Client: The target is the DUF3037 domain-containing protein from Intrasporangiaceae.
Target sequence: MTTLSHPYQYVVIRCVPRVDRGEFVNVAVVLHSQSADVLAIEAHVDEARLRCLHTNVDVDGVRAGLSTLADICAGRQGAGLPVLPTAGKRFGWISAPRSTVLQPGPLHGGVCSDPLVALTELTDAMVR
Starting binder, a 63-residue minibinder: NIHYHVDIEEAKKKLKELIKKIDKGEKPSFKSEEERLVFIYLLYSIYYNNDDDEKYEKYKKHF

Predicted complex (target, then binder):
């Protein structure tokens, strides 16, 4: 039986169109709650904001990278995807620091009633 | 819906202190149910996800 309150952690996924400049736009939230058995991503790509940082940004590549993160959240198997059996380990992989175009921000946490609603609330606040 | 915010690094430091108290035979205490839930999740994250099921089970029962 699950509890009415669920601890969770999340990262905001940043798009850094020019890694050398370090400027970024938030493009997704990834959230994990072990007690609710939730590992999920919600994404929103604002192409105009990305092009303000880098005129020639590869938006299709950004969307493909976010799709790869969604596959990892779902536990889907495939070439180039990590083989990590638990959602907690997959969240650890997603949230590990990177110097790539898509980067996780700092790890944050909280407690909520419904982690999927929390994911939407955080995405609306931080990404949209 | 979101009703408790967590400073993850501060929570990890406090958990380390609670683990030391448990090892000395002391009973941990919590400010709230939310704090207790956060510590349970951190035990899962730190021990279970790193394949240390023995320590996870050892400490979880005190929370």
């Amino acid at each position: 039986m699950t509890t009415l309150s669920h601890p969770y952690q999340y990262v905001v996924i940043r798009c850094v169109p020019r890694v050398d400049r370090g400027e970024f736009v938030n493009v997704a939230v990834v959230l994990h709650s072990q007690s609710a058995d939730v590992l999920a991503i919600e994404a929103h790509v604002d192409e105009a904001r990305l092009r303000c940082l880098h005129t020639n940004v590869d938006v299709d590549g950004v969307r493909a990278g976010l799709s790869t993160l969604a596959d990892i959240c779902a536990g889907r198997q495939g070439a180039g995807l990590p083989v990590l059996p638990t959602a907690g380990k997959r969240f650890g992989w997603i949230s590990a620091p990177r110097s790539t175009v898509l980067q996780p921000g700092p790890l944050h946490g909280g407690v909520c009633s419904d982690p999927l609603v929390a994911l939407t609330e955080l995405t609306d606040a931080m990404v949209r | 819906n979101i009703h408790y915010h967590v400073d993850i690094e501060e929570a990890k430091k406090k958990l380390k202190e609670l683990i030391k108290k448990i090892d000395k035979g002391e009973k941990p205490s919590f400010k709230s149910e939310e704090e207790r839930l956060v510590f349970i999740y951190l035990l899962y994250s730190i021990y279970y996800n790193n394949d240390d099921d023995e320590k996870y089970e050892k400490y979880k029962k005190h929370f």
Every structure here, and every call of better or worse, is a computer prediction that no measurement has confirmed.

Client: Where does the I2P candidate stand relative to the running best, here the starting binder, in terms of binding the target?

Consultant: Level with it, by prediction. Ile2 sits in the binder's N-terminal loop, against the target's Tyr8, Ala118 and Leu122. Pro2 has only marginal contact with the target's Val111, Cys112 and Ser113. The binder's His3 takes over the three lost contacts, but binder Asn1 loses its hydrogen bonds to the target's Ser113 and Asp114. These changes may offset each other. The starting binder stays the running best.

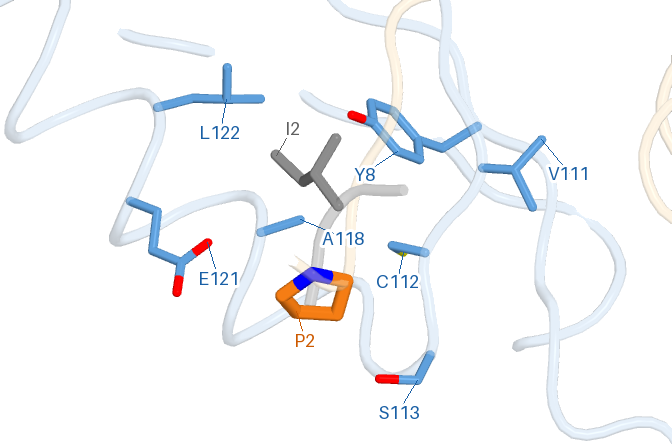
I2P, with the old side chain in gray, the new one in orange and the target's residues, including Tyr8, Ala118 and Leu122, in blue. Here and below, any dashes link polar atoms that lie close in one sampled model; a bond that most other predictions lack is treated as absent in the text.

Client: Would Y41K make the binder better?

Consultant: Probably not; predicted binding looks unchanged. Tyr41, on the binder's second helix, packs against the target's Pro7, Tyr8, Gln9, His32 and Gln34 and hydrogen-bonds to His32. Lys41 keeps all that packing and hydrogen-bonds to the side chains of His32 and Gln34, though it gives up Tyr41's bond to the His32 backbone. Lysine is long enough to cover the same patch, which may be why little changes. It isn't carried forward.

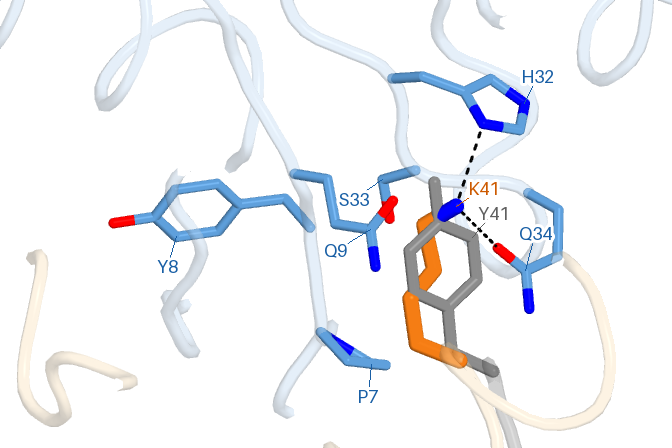
Y41K beside the target's Pro7, Gln9, His32 and Gln34.

Client: I2Y together with E34F: good idea or bad idea for binding?

Consultant: Bad idea; predicted binding drops sharply. Ile2 fills a greasy spot by the target's Ala118 and Leu122, while Glu34, on the binder's second helix, packs against the target's Val111. With both replaced by aromatics, the model can't place the complex reliably, so there are no new contacts to read. Added bulk is a possible cause, but the pair doesn't show which substitution is responsible. The running best stands.

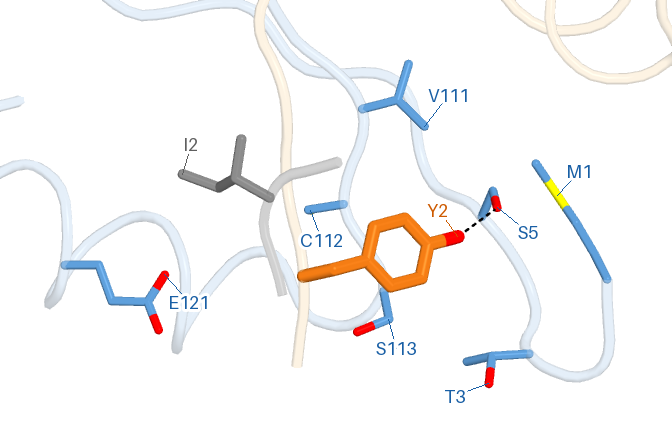
I2Y near the target's Ser5, Val111, Cys112 and Glu121.

Client: I only have budget for variants that improve binding. Does I8L with Y44R qualify?

Consultant: It doesn't; binding is predicted to go down, and by a lot. Ile8 starts the binder's first helix and packs against the target's Gln9, Leu107, His108 and Gly109. Tyr44, on the second helix, packs against the target's Gln34. The variant has no trustworthy modelled pose. Arg44 brings a positive charge where an aromatic ring was, which may hurt, but Leu8 could equally be at fault. Neither is kept.

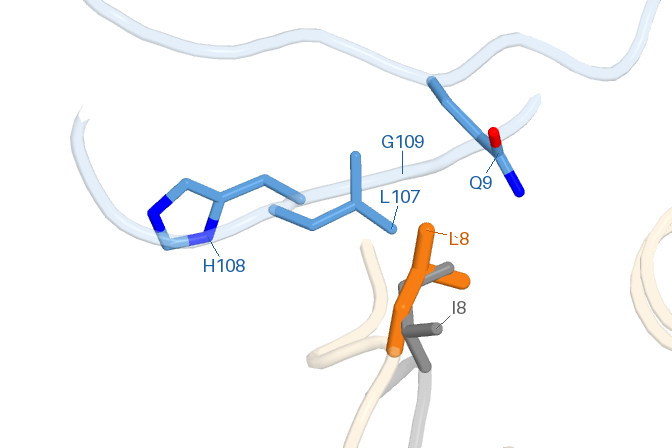
I8L beside the target's Gln9, Leu107, His108 and Gly109.

Client: If we swap in E34R and L37F, does the binder hold onto the target any differently?

Consultant: Yes, it is predicted to lose hold badly. Both positions are on the binder's second helix: Glu34 against the target's Val111, Leu37 against its Ser5 and Pro7. The prediction settles on no clear pose for the new side chains. One reverses a charge and the other adds an aromatic ring, so either could be disruptive, and the blame can't be divided. The running best is unchanged.

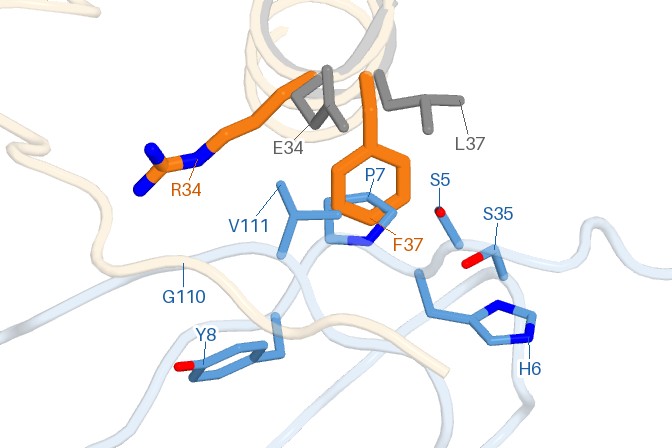
L37F and E34R laid onto the earlier design's pose, near the target's Ser5, Pro7 and Val111.

Client: What's the effect of N1H plus Y41T on binding?

Consultant: Negative, and strongly so, by prediction. Asn1 anchors the binder's first loop with hydrogen bonds to the target's Ser113 and Asp114, and Tyr41 covers the patch around the target's His32. No dependable pose emerges for the pair. Threonine is much shorter than tyrosine or the lysine that draws level, so lost coverage is plausible, but His1 may contribute too. The pair is dropped.

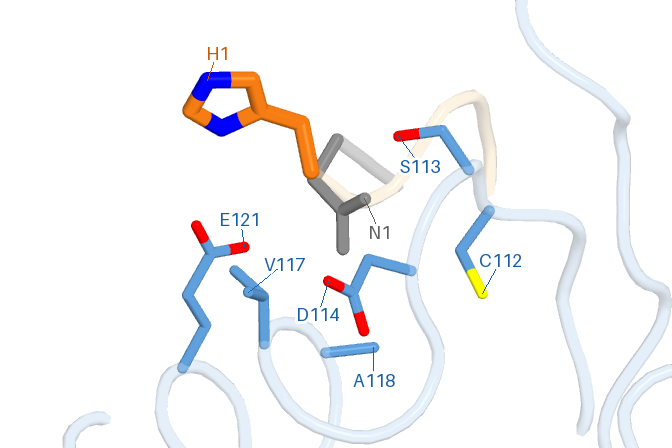
N1H near the target's Ser113, Asp114, Val117 and Glu121.

Client: Where does V38R stand relative to the running best?

Consultant: Behind it, by prediction. Val38, on the binder's second helix, only grazes the target's Pro7 and Val111. Arg38 packs against Pro7, but its neighbours shift: binder Glu34 trades its packing on the target's Val111 for a hydrogen bond to Ser5, and binder Ile8 loses contact with Gln9. A large charged side chain is probably a poor fit beside proline and valine. Val38 stays.

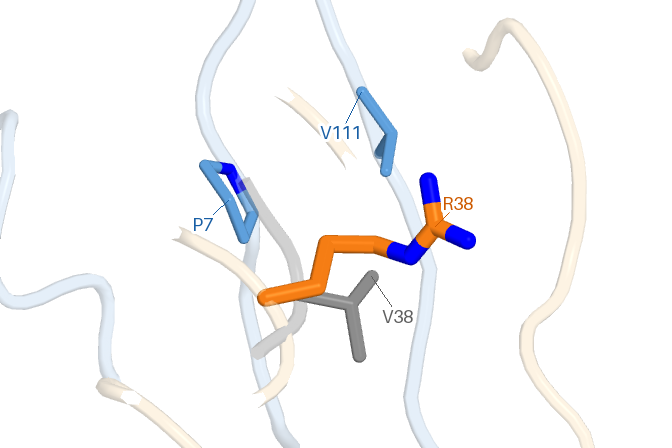
V38R beside the target's Pro7 and Val111.

Client: Would N1Y with V6L make the binder better?

Consultant: Probably not; it looks worse in the prediction. Tyr1 still pairs with the target's Ser113 through its backbone, but it lacks Asn1's side-chain hydrogen bonds to the backbone of Ser113 and Asp114. Leu6, on the binder's first strand, keeps Val6's contacts with the target's Gly109 and Gly110. The lost polar bonds at position 1 may matter most, though the pair doesn't prove it. Both substitutions are set aside.

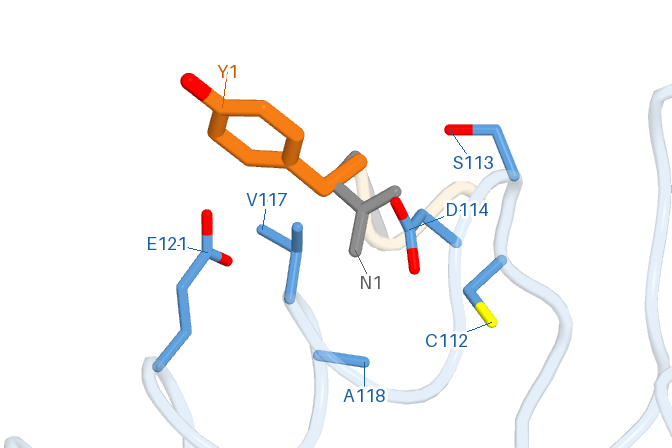
N1Y near the target's Ser113, Asp114, Val117 and Glu121.

Client: I8K: good idea or bad idea?

Consultant: Bad idea; binding is predicted to drop sharply. Ile8 packs its greasy side chain against the target's Gln9, Leu107, His108 and Gly109. With Lys8, the model loses any reliable pose. This is a lone substitution, so the loss is its own, and the likely reason is a positive charge placed where a greasy side chain was packed. Ile8 remains.

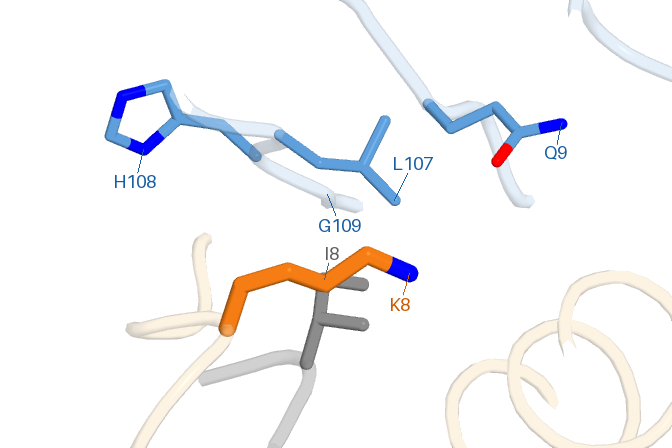
I8K beside the target's Gln9, Leu107, His108 and Gly109.

Client: Does I8V qualify for a budget reserved for improvements?

Consultant: It qualifies; predicted binding goes up. Val8 keeps the packing on the target's Gln9, Leu107 and His108 but loses Gly109. Elsewhere, binder Tyr41 gives up its packing on the target's Tyr8 and its bond to the His32 backbone. Fewer contacts don't explain a gain. Perhaps a slightly smaller greasy side chain simply fits better. I8V is carried forward as the new running best.

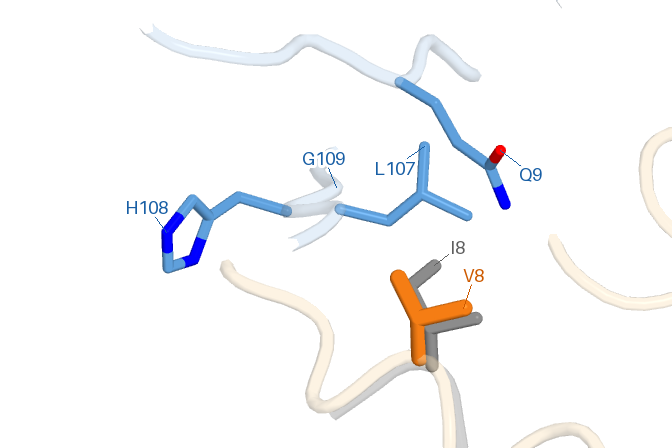
I8V beside the target's Gln9, Leu107, His108 and Gly109.

Client: On that background, if we swap in I2F and V8G, does the binder hold on any differently?

Consultant: Yes, it is predicted to lose hold badly. Ile2 packs against the target's Ala118 and Leu122, and Val8 against Gln9, Leu107 and His108. The variant gives no pose worth reading. Glycine has no side chain to fill the space valine occupies, a likely problem, but Phe2 may share the blame. The running best keeps Ile2 and Val8.

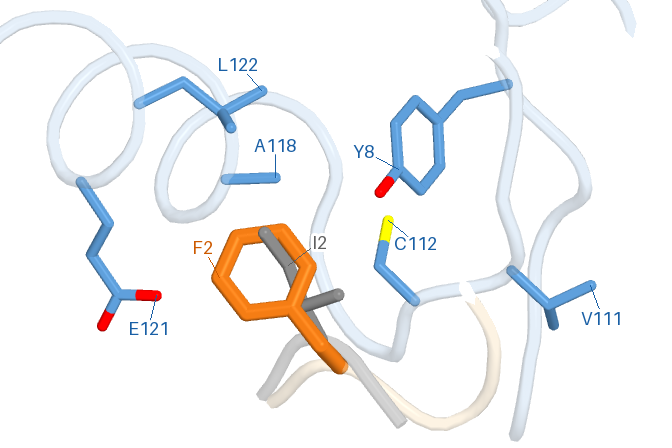
I2F near the target's Tyr8, Val111, Ala118 and Leu122.

Client: And L42V?

Consultant: Negative, by prediction. Leu42, on the binder's second helix, has only slight contact with the target's Gln9, and Val42 has no lasting contact at all. So small a loss hardly explains the result. The leucine may matter more inside the binder than at the interface, but the contacts can't show that. Leu42 stays.

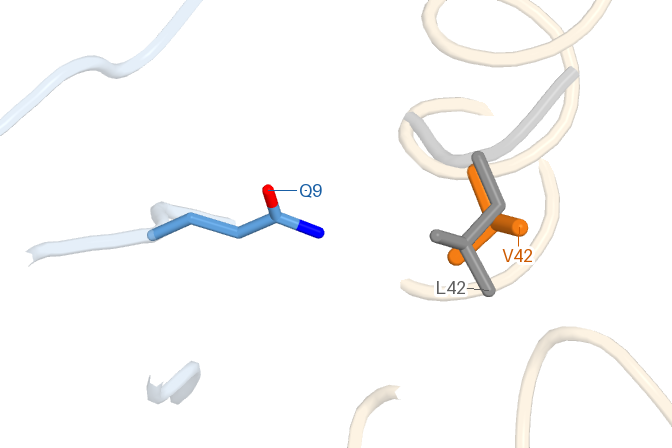
L42V near the target's Gln9.

Client: Where does H3E stand?

Consultant: Behind the running best, by prediction. His3, on the binder's first strand, hydrogen-bonds to the target's Ser5, pairs with Val111 through its backbone and packs on Val111 and Cys112. Glu3 keeps every one of these, so the contacts don't explain the loss. One possibility is the added negative charge, with acidic Glu34 also in the binder's contact with Val111. His3 is retained.

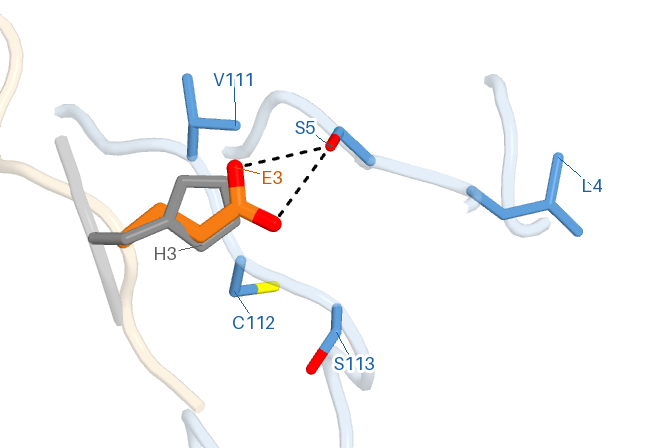
H3E near the target's Ser5, Val111, Cys112 and Ser113.

Client: Would L37Q make the binder better?

Consultant: Probably not; it looks far worse in the prediction. Leu37 packs on the target's Ser5 and Pro7. Gln37 still packs on Pro7 and adds hydrogen bonds to Ser5, yet binder His3 loses its own bond to Ser5. The new polar contacts evidently don't compensate in the model, probably because this spot favors a greasy side chain. Leu37 stays.

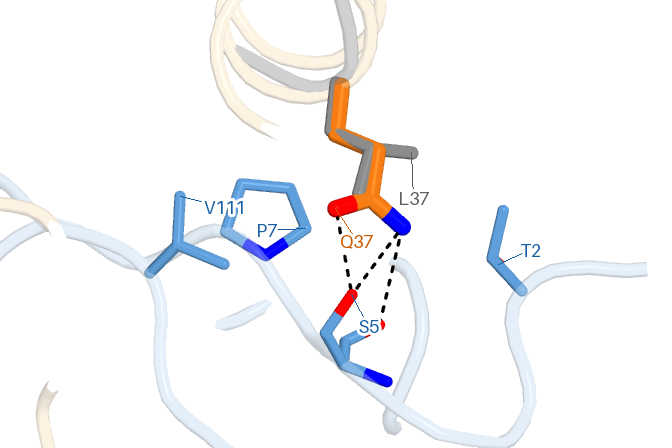
L37Q near the target's Ser5, Pro7 and Val111.

Client: D51I: good idea or bad idea?

Consultant: Bad idea; predicted binding drops. Asp51, in a loop after the binder's second helix, forms a salt bridge with the target's Lys89. Ile51 still packs against that lysine but can't pair with its charge, which is the likely reason for the loss. Asp51 is kept.

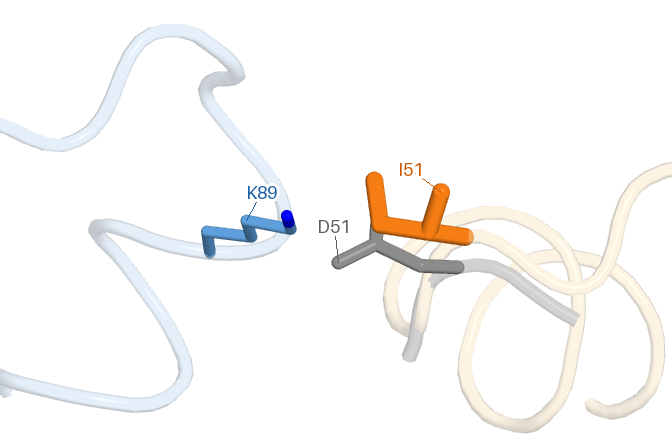
D51I beside the target's Lys89.

Client: Does N1Q with Y41Q earn a place in the budget?

Consultant: It doesn't; predicted binding goes down. Gln1 bonds to the target's Ser113 side chain but loses Asn1's side-chain bonds to the backbone of Ser113 and Asp114. Gln41 keeps a hydrogen bond to His32 but loses the packing on His32 and Gln34. A smaller side chain covering less of that patch may be part of the problem, though the two effects can't be separated. The running best holds.

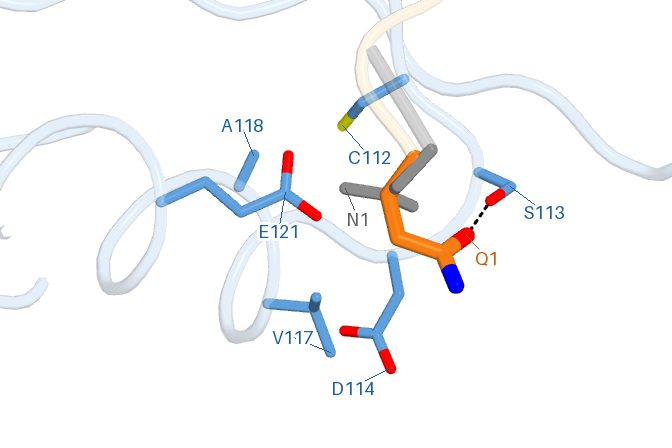
N1Q near the target's Ser113, Asp114, Val117 and Glu121.

Client: If we swap in N1S and V38A, does the binder hold on any differently?

Consultant: Yes, it is predicted to hold on better. Ser1 keeps Asn1's hydrogen bonds to the backbone of the target's Ser113 and Asp114, and adds one to the Ser113 side chain and one from its own backbone to Glu121. Ala38 only skims Pro7. A small polar residue seems to suit position 1, but Ala38 may also help. Both are carried forward, on top of Val8, as the new running best.

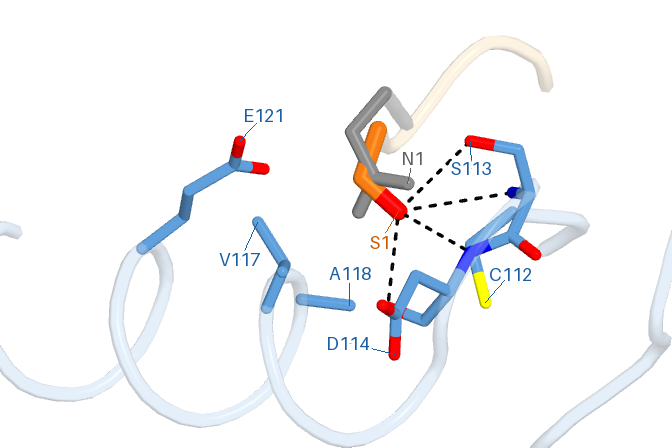
N1S near the target's Ser113, Asp114, Val117 and Glu121.

Client: H3E paired with E34H: the effect?

Consultant: Positive, by prediction. Glu3 keeps its hydrogen bond to the target's Ser5 and its backbone pairing with Val111, and packs on Cys112 and Ser113. His34 still packs on Val111, as Glu34 does. Replacing Glu34 removes one acidic side chain, which may make Glu3 easier to accommodate. H3E alone falls behind, but on an earlier background, so E34H can't claim sole credit. Both become part of the running best.

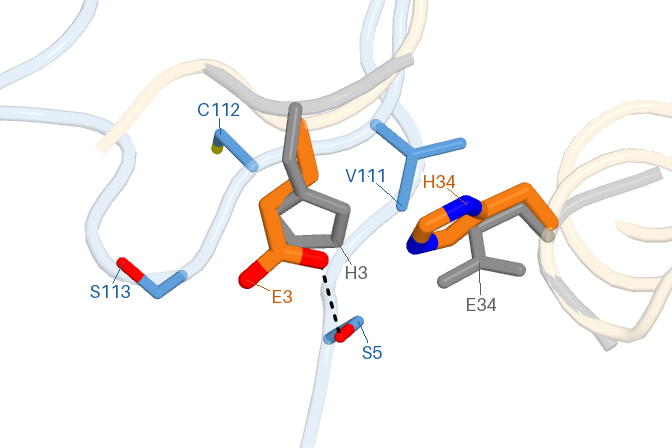
H3E and E34H near the target's Ser5, Val111, Cys112 and Ser113.

Client: Which design finishes as the overall best?

Consultant: This last candidate, carrying N1S, H3E, I8V, E34H and V38A, and predicted to bind far better than the starting binder.
Final binder: SIEYHVDVEEAKKKLKELIKKIDKGEKPSFKSEHERLAFIYLLYSIYYNNDDDEKYEKYKKHF

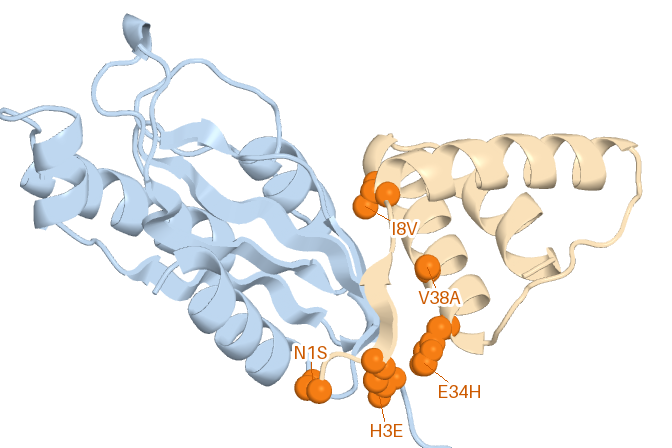
The whole final complex, with the target in pale blue, the binder in pale orange and the side chains that differ from the start as orange spheres.

Client: So what does this target want from a binder?

Consultant: The predictions favor a first strand that pairs, backbone to backbone, with the target's Gly109 and Val111, extended by a small polar residue at position 1 that bonds to Ser113 and Asp114. Serine is in the best design; histidine, tyrosine and glutamine appear only in losing pairs.

Position 8 wants a compact greasy side chain: valine beats isoleucine, and lysine fails badly. Leucine and glycine there fail only in company. Position 37 wants leucine rather than glutamine, against Ser5 and Pro7. Position 41 needs reach across the patch around His32; tyrosine and lysine rank level, while threonine and glutamine sit in losing pairs. At position 51, an acidic residue answers Lys89.

Position 2 tolerates isoleucine or proline, with aromatics doubtful. Position 38 should avoid arginine; alanine is acceptable alongside Ser1. Treat positions 3 and 34 together: glutamate at 3 is favored with histidine at 34, not with glutamate there. Leucine at 42 is worth keeping, even though it barely meets the target.